# Mutations in a nanobody designed against YbeY

The target was endoribonuclease YbeY from Burkholderiales: MAGNKANQVANMAGKKRRTAAKGAFLELTLRMVGRDESQALNKQFRGKDSPTNVLTFGYEPLPEAVADLVFCLPVLTHEALQQNKSVGDHFLHMAIHGALHALGFDHQTEPEALVMEDLERALLARLGIPDPYAIGQAVAN

The starting design was a 113-residue nanobody: QVQLQESGGGLVQPGGSLRLSCAASGTERPPIYMGWYRQAPGKERELVASIPVFGKPKYAESVEGRFTISRDNVKNTLYLQMNSLKPEDTAMYYCRDINRDSWGQGTQVTVSS

Folding the sequences together gives this model.
């Protein structure tokens, strides 16, 4: 069974979305912030005094996972330019990345990173988005 | 490890109010997801309210509309405003850092005529 794949694709626009798949849900709230707020949050919660592309605040684990994803649009825009990709594609990659973090995936070790990157590639491919790791790019956070 | 210290419990008459506080310290990273739990004699510990960094708090049905959870990120303090208290609210109230699964020592709330 494909499970809750539709639930894993970000539900946009800062509204809660529940897909009626039996078993598991992922409820995401997406927030867009500027550089100053991103930096303040990153410093406060991660100890890093810089803005960052996405921060994940996980509240509940599966099977009814709940999280906030906080995006810094200026950082995303800069990264997309540097990687020669659209801001939209880059945003969707970061949203999938943050959603996987909210589901308990991590990339602290090479085996963990490979699993997470494979899932990101598979999900992005379903959206018609090129492999973001084809150029060796690692996602911060 | 995070240290959690509750205060503000006490004896109150039905219909009264109390405000509980929970100071969080002893960690480089502040709590992300916090909650209040309670345990009445002979019962299991139950969630009363929880609060994320953003968005709306969640409440047990039995306290919705009467209790308000809030947090002060500057003071690193969690609050529970309890209004219209009932005898069935009598319990030991615990502050919890949910992600770290860390608990305070508790503060007693007794609602009795």
């Amino acid at each position: 069974m494909a499970g809750n794949k539709a639930n894993q694709v970000a539900n946009m626009a800062g509204k809660k979305r529940r897909t009626a798949a039996k078993g598991a849900f992922l409820e995401l709230t997406l927030r867009m912030v500027g550089r100053d707020e991103s930096q303040a949050l990153n410093k406060q919660f991660r100890g890093k005094d810089s803005p960052t592309n996405v921060l994940t605040f996980g509240y509940e684990p599966l099977p009814e996972a709940v999280a906030d994803l906080v995006f810094c649009l200026p950082v995303l825009t800069h990264e997309a330019l540097q990687q020669n990709k659209s801001v939209g594609d880059h945003f969707l990659h970061m949203a999938i990345h943050g959603a996987l973090h909210a589901l308990g995936f991590d990339h602290q070790t090479e085996p963990e990173a490979l699993v997470m990157e494979d899932l990101e590639r598979a999900l992005l491919a379903r959206l018609g988005i090129p492999d973001p790791y084809a150029i060796g790019q690692a996602v911060a956070n | 490890q995070v240290q959690l210290q509750e205060s503000g419990g006490g004896l109150v008459q039905p219909g009264g109010s109390l405000r509980l506080s929970c100071a969080a310290s002893g960690t480089e990273r502040p709590p992300i997801y916090m909650g209040w739990y309670r345990q009445a004699p002979g019962k299991e510990r139950e969630l009363v309210a929880s609060i994320p960094v953003f968005g709306k708090p969640k409440y047990a049905e039995s306290v919705e509309g009467r209790f308000t959870i809030s947090r002060d990120n500057v003071k690193n303090t969690l609050y529970l405003q309890m209004n219209s208290l009932k005898p069935e609210d009598t319990a030991m109230y615990y502050c919890r850092d949910i992600n770290r699964d860390s608990w305070g020592q508790g503060t007693q709330v007794t609602v009795s005529s």

The nanobody sat across a target helix and the neighbouring strands. In CDR1, Arg29 and Pro30 rested against the target's Gln44–Arg46 stretch, Ile32 against its Phe45, Phe57 and Tyr59, and Tyr33 against its Tyr59 and Glu60. In CDR2, Pro52 and Val53 met the same aromatic patch, while Phe54 reached across to target Arg31, Leu41 and Val70. Asn99 of CDR3 hydrogen-bonded to the backbone of target Gly58.

All structures and binding changes here came from a model's predictions of each complex, with nothing measured. Each candidate was compared with the parent, the best design up to that point. Numbering is sequential along each chain, not an antibody scheme.

## Tyr33Arg

Tyr33 lay against target Tyr59 and Glu60 and hydrogen-bonded to the latter. Predicted affinity fell sharply with arginine, and the model could not place the nanobody reliably. A positive charge might seem to suit Glu60, but it apparently could not replace the ring's packing.

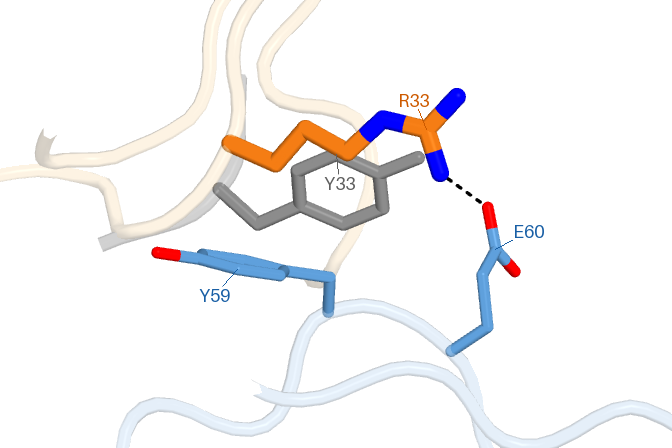
Tyr33Arg beside target Tyr59 and Glu60, with the old side chain in gray, the new one in orange and target residues in blue. The close-ups each come from a single predicted structure, whose polar contacts are dashed; the text counts only contacts that most of the models share.

## Pro52Gly

Pro52 in CDR2 packed against target Tyr59. With glycine, predicted affinity rose, and this candidate became the parent. Gly52 only grazed Tyr59, so added contact was not the explanation. Glycine's freer backbone may have let the loop settle more comfortably.

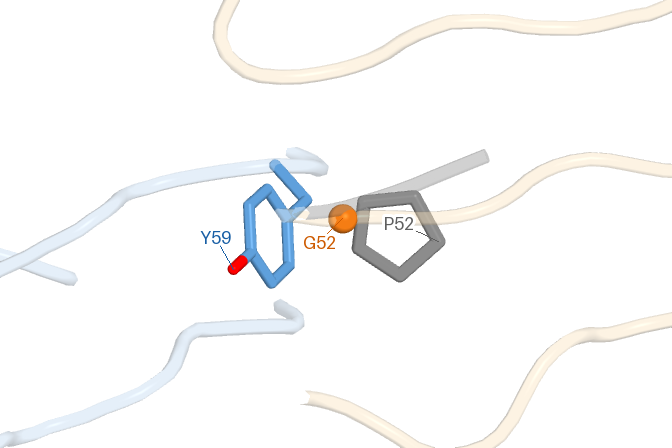
Pro52Gly next to target Tyr59.

## Phe54Lys

In the new parent, Phe54 touched target Arg31, Leu41 and Val70. Lysine brought a large fall in predicted affinity and left no dependable pose. It probably suited neither the two hydrophobic residues nor the positive charge of Arg31.

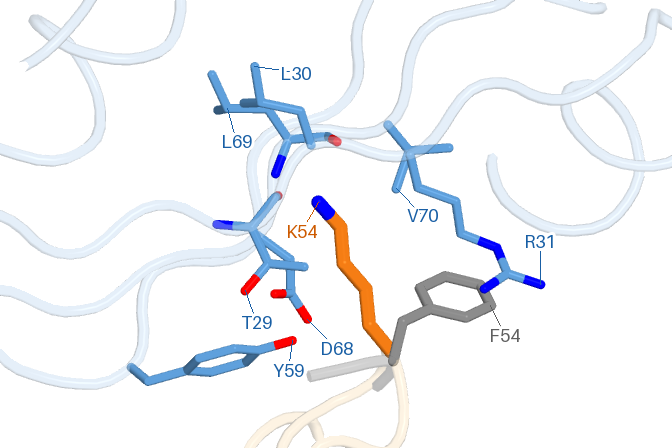
Phe54Lys laid onto the parent's pose, near target Arg31, Tyr59, Asp68 and Val70.

## Tyr33Glu

This mutation replaced the ring that contacted target Tyr59 and Glu60 with an acid. Predicted affinity fell. Glu33 still touched Tyr59, but the hydrogen bond was gone and its negative charge sat close to Glu60, which likely added repulsion to the loss of the ring.

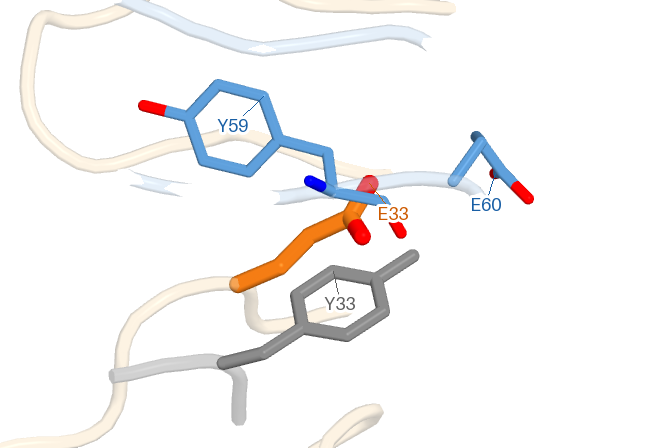
Tyr33Glu with target Tyr59 and Glu60.

## Phe54Gln

Glutamine, polar but uncharged, took the place of Phe54 against target Arg31, Leu41 and Val70. Predicted affinity dropped steeply. The nanobody adopted a different pose, with Gln54 against target Phe45 and Tyr59 and a backbone hydrogen bond to Gly58. Holding the original arrangement seemed to need a hydrophobic side chain here.

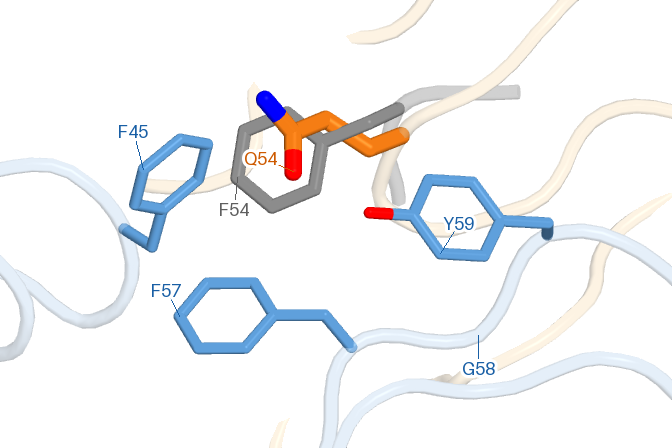
Phe54Gln with the parent laid onto the new pose, beside target Phe45, Phe57, Gly58 and Tyr59.

## Arg29Gln + Phe54Lys

Arg29 in CDR1 leaned on target Arg46 and hydrogen-bonded to its backbone, while Phe54 met target Arg31, Leu41 and Val70. The pair of mutations lowered predicted affinity greatly, and no trustworthy pose emerged. Phe54Lys alone had done the same, so the effect of Arg29Gln remained unknown.

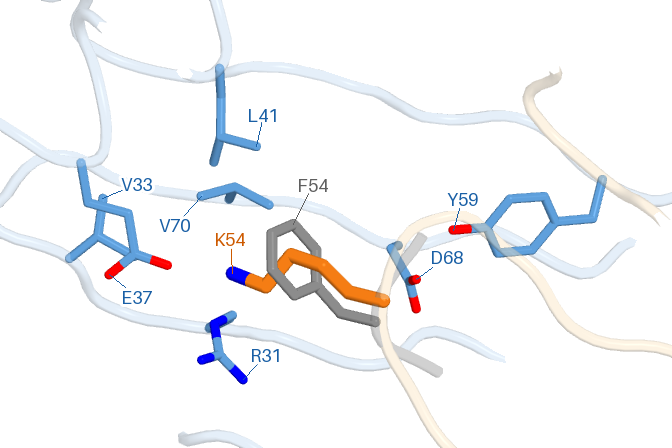
Phe54Lys in the double mutant, laid onto the parent's pose near target Arg31, Leu41, Asp68 and Val70.

## Phe54Val

Here a small hydrophobic residue replaced the ring that touched target Arg31, Leu41 and Val70. Predicted affinity held about steady, and the parent was kept. Val54 lost Leu41 but retained the other two, and it packed on target Asp68, with a backbone hydrogen bond to it. Aromaticity therefore appeared dispensable if the side chain stayed nonpolar and fitted.

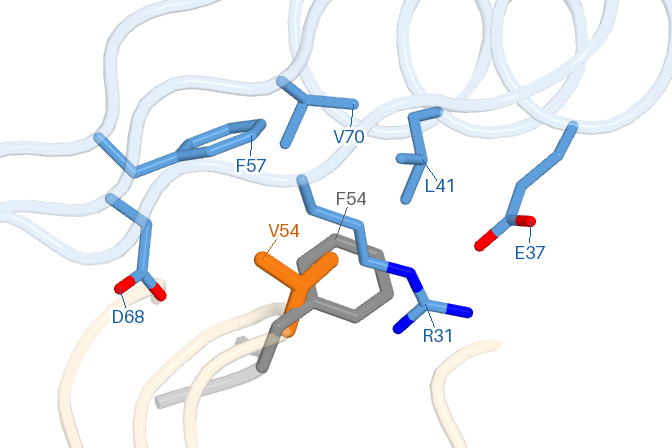
Phe54Val among target Arg31, Leu41, Phe57, Asp68 and Val70.

## Pro31Leu + Ile32Thr

In CDR1, Pro31 only brushed target Phe45, whereas Ile32 packed on Phe45, Phe57 and Tyr59. This candidate's predicted affinity fell. Leu31 gained nothing, Thr32 no longer reached Tyr59, and the nanobody's framework residue Asn73 lost a backbone hydrogen bond to target Gln44. Either mutation could have been responsible.

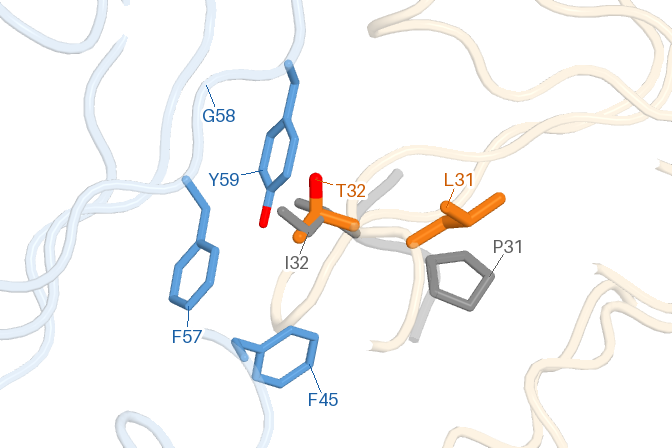
Pro31Leu + Ile32Thr near target Phe45, Phe57 and Tyr59.

## Ile32Leu

Ile32, lying against target Phe45, Phe57 and Tyr59, was exchanged for its isomer. Even so small a change made predicted affinity fall. Leu32 kept both phenylalanines but lost Tyr59, suggesting that isoleucine's branching pattern mattered as well as its hydrophobicity.

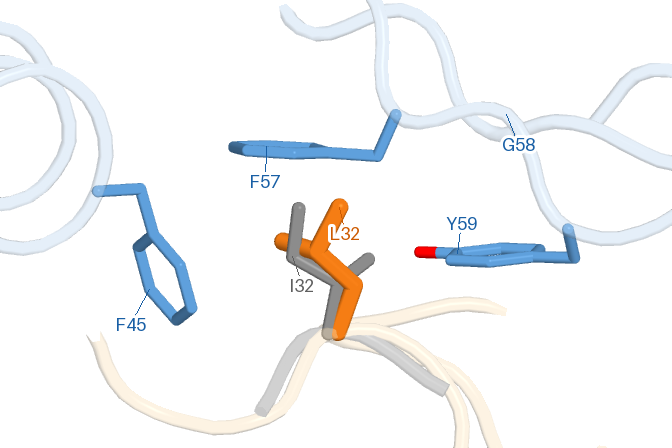
Ile32Leu against target Phe45, Phe57 and Tyr59.

## Ile32Met + Val53Lys

Ile32 and Val53 both packed on target Phe45 and Phe57. Ile32 also touched Tyr59, to which Val53 made a backbone hydrogen bond. A large fall in predicted affinity followed, with no well-defined pose. Putting a charge on this aromatic patch was a plausible cause, but neither mutation was tested alone.

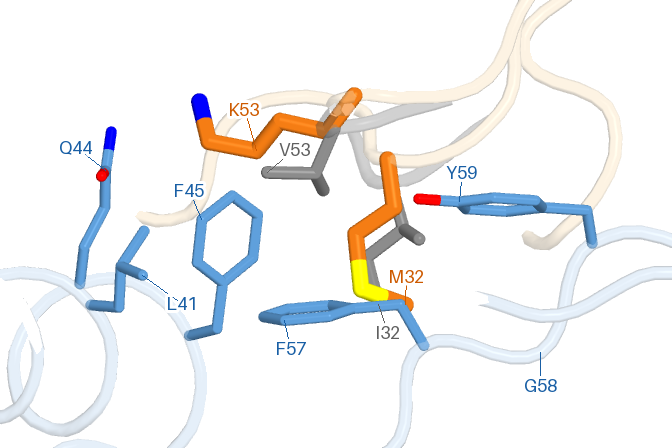
Ile32Met + Val53Lys by target Leu41, Phe45, Phe57 and Tyr59.

## Lys56Arg

Lys56 in CDR2 had no consistent contact with the target. Arginine raised predicted affinity, and the mutation was carried forward with Pro52Gly. Arg56 packed on and hydrogen-bonded to target Thr29 and formed a salt bridge with Asp68. The charge was unchanged, so the gain probably came from the longer, broader guanidinium tip engaging both strand residues.

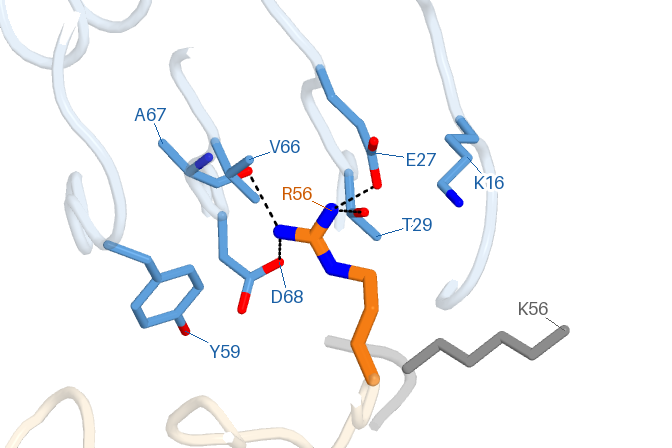
Lys56Arg near target Glu27, Thr29, Tyr59 and Asp68.

## Phe54Lys with Arg56 present

In this parent, Phe54 packed on target Arg31, Leu41, Phe57, Asp68 and Val70. Predicted affinity again fell sharply with lysine. The pose shifted, and Lys54 touched target Phe57 and Tyr59, hydrogen-bonded to Tyr59 and the Gly58 backbone, and formed a salt bridge with Asp68. These contacts apparently could not offset the lost hydrophobic packing and the nearby like charge of Arg31.

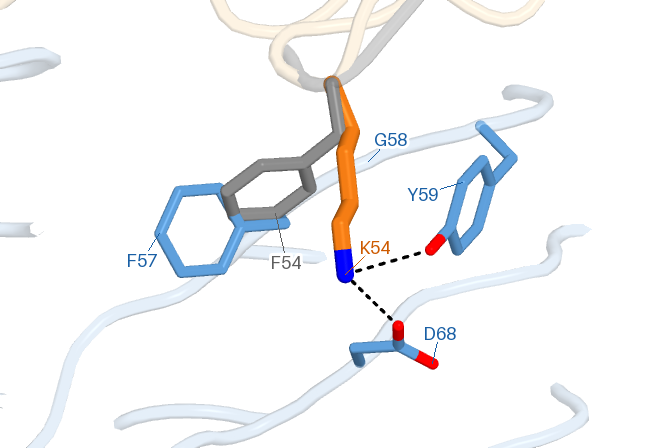
Phe54Lys with the parent laid onto the new pose, beside target Phe57, Gly58, Tyr59 and Asp68.

## Ile32Pro + Phe54Glu

Ile32 covered the target's three aromatic residues, and Phe54 spanned its surface from Leu41 to Asp68. Changing both sent predicted affinity far down, and the model settled on no clear pose. Proline may have distorted CDR1, or glutamate may have been repelled by Asp68. The two effects could not be separated.

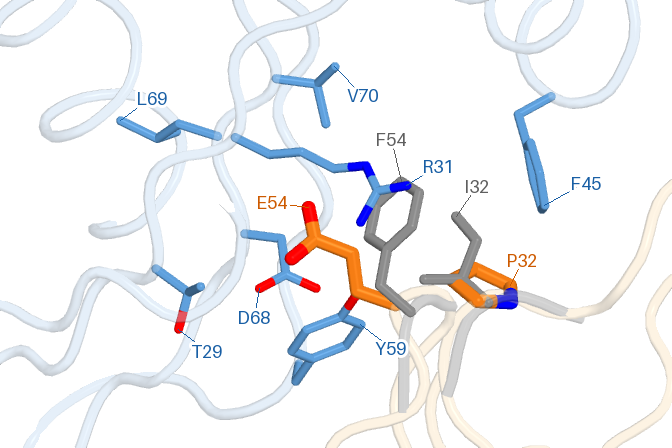
Ile32Pro + Phe54Glu laid onto the parent's pose, near target Arg31, Phe45, Tyr59, Asp68 and Val70.

## Tyr33His

Histidine put a smaller ring where Tyr33 packed on target Tyr59 and Glu60 and hydrogen-bonded to Glu60. Predicted affinity was essentially unchanged, and the parent stayed. His33 kept both packing contacts and hydrogen-bonded to the Tyr59 backbone instead. Together with the arginine and glutamate results, this pointed to a preference for a flat, polar ring.

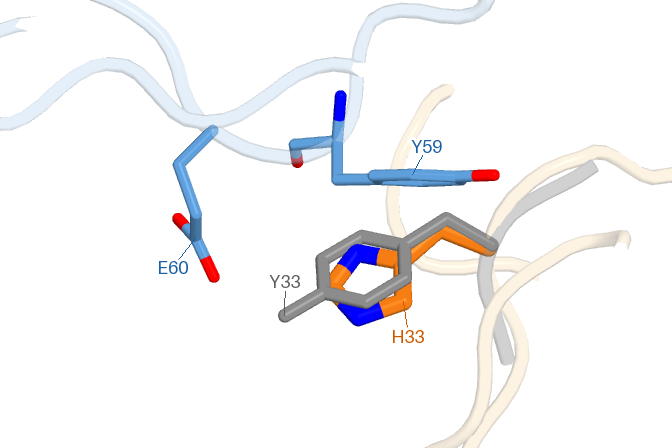
Tyr33His with target Tyr59 and Glu60.

## Ile32Arg

A long, charged side chain replaced Ile32 against target Phe45, Phe57 and Tyr59. Predicted affinity declined. Arg32 kept both phenylalanine contacts and hydrogen-bonded to the backbone of target Phe45 and Thr56, but, like threonine and leucine, it lost Tyr59. The new bonds seemingly did not repay the poorer fit.

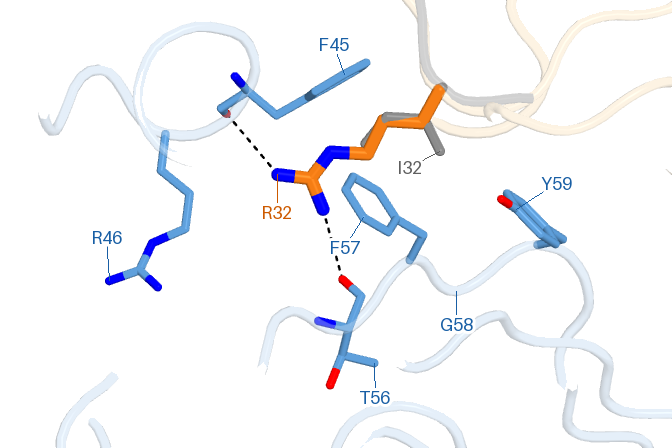
Ile32Arg near target Phe45, Thr56, Phe57 and Tyr59.

## Phe54Trp

Tryptophan enlarged the ring that packed on target Arg31, Leu41, Phe57, Asp68 and Val70. The fall in predicted affinity was large. Trp54 touched all the same residues, so the contacts did not explain it. Since valine had been tolerated, the indole may simply have been too bulky.

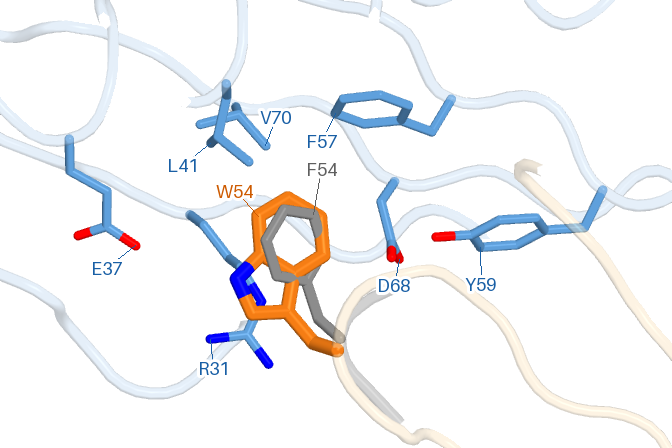
Phe54Trp among target Arg31, Leu41, Phe57, Asp68 and Val70.

## Pro30Ser + Met34Leu

In CDR1, Pro30 rested on target Gln44 and Phe45, while Met34 had no lasting target contact. Predicted affinity rose, and both mutations were kept. Ser30 preserved the packing and added two hydrogen bonds to Gln44, one of them backbone to backbone. Leu34 stayed out of contact. Serine, which has the backbone NH and hydroxyl that proline lacks, was the likelier contributor, though no candidate isolated it.

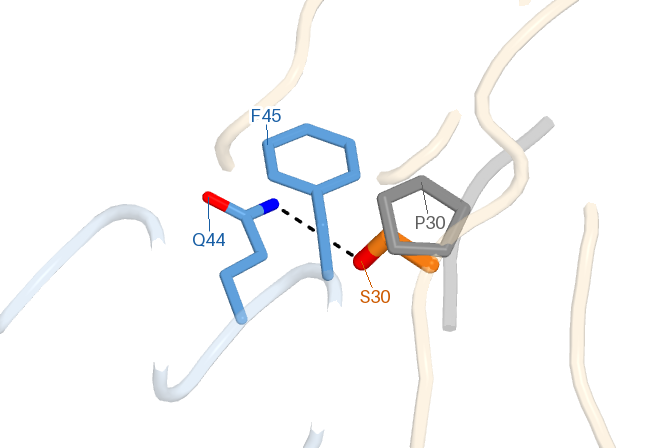
Pro30Ser beside target Gln44 and Phe45.

## The final design

The best design carried Pro30Ser + Met34Leu + Pro52Gly + Lys56Arg: QVQLQESGGGLVQPGGSLRLSCAASGTERSPIYLGWYRQAPGKERELVASIGVFGRPKYAESVEGRFTISRDNVKNTLYLQMNSLKPEDTAMYYCRDINRDSWGQGTQVTVSS

Its predicted affinity was far above that of the start, and its interface was modelled with confidence. Its contacts also included a salt bridge from Lys58 to target Glu60 and backbone hydrogen bonds from Asn73 to target Gln44 and from Asn99 to target Gly58.

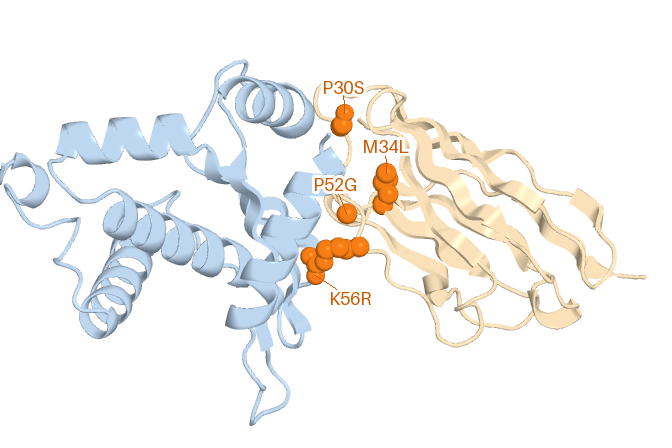
The final complex, with the target in pale blue, the nanobody in pale orange and the mutated side chains as orange spheres.

## What YbeY wants from a binder

The predictions favored a closely fitted hydrophobic core. Binder Ile32 and Val53 covered the target's Phe45, Phe57 and Tyr59, and no replacement tried at position 32 matched isoleucine. Position 54, facing target Arg31, Leu41 and Val70, needed a nonpolar side chain of moderate size, phenylalanine or valine. Position 33 did best with a polar ring, tyrosine or histidine, against target Tyr59 and Glu60.

Around that core, the predictions favored arginine at binder position 56 to engage target Thr29 and Asp68, and glycine over proline at 52. Serine at 30, bonding to target Gln44, was favored in company with leucine at 34.

The changes to avoid were lysine, glutamine or tryptophan at binder position 54, arginine or glutamate at 33, and substitutions at 32 that gave up target Tyr59. New polar contacts accompanied gains in predicted affinity at the rim, but never produced a gain when they replaced hydrophobic packing in the core.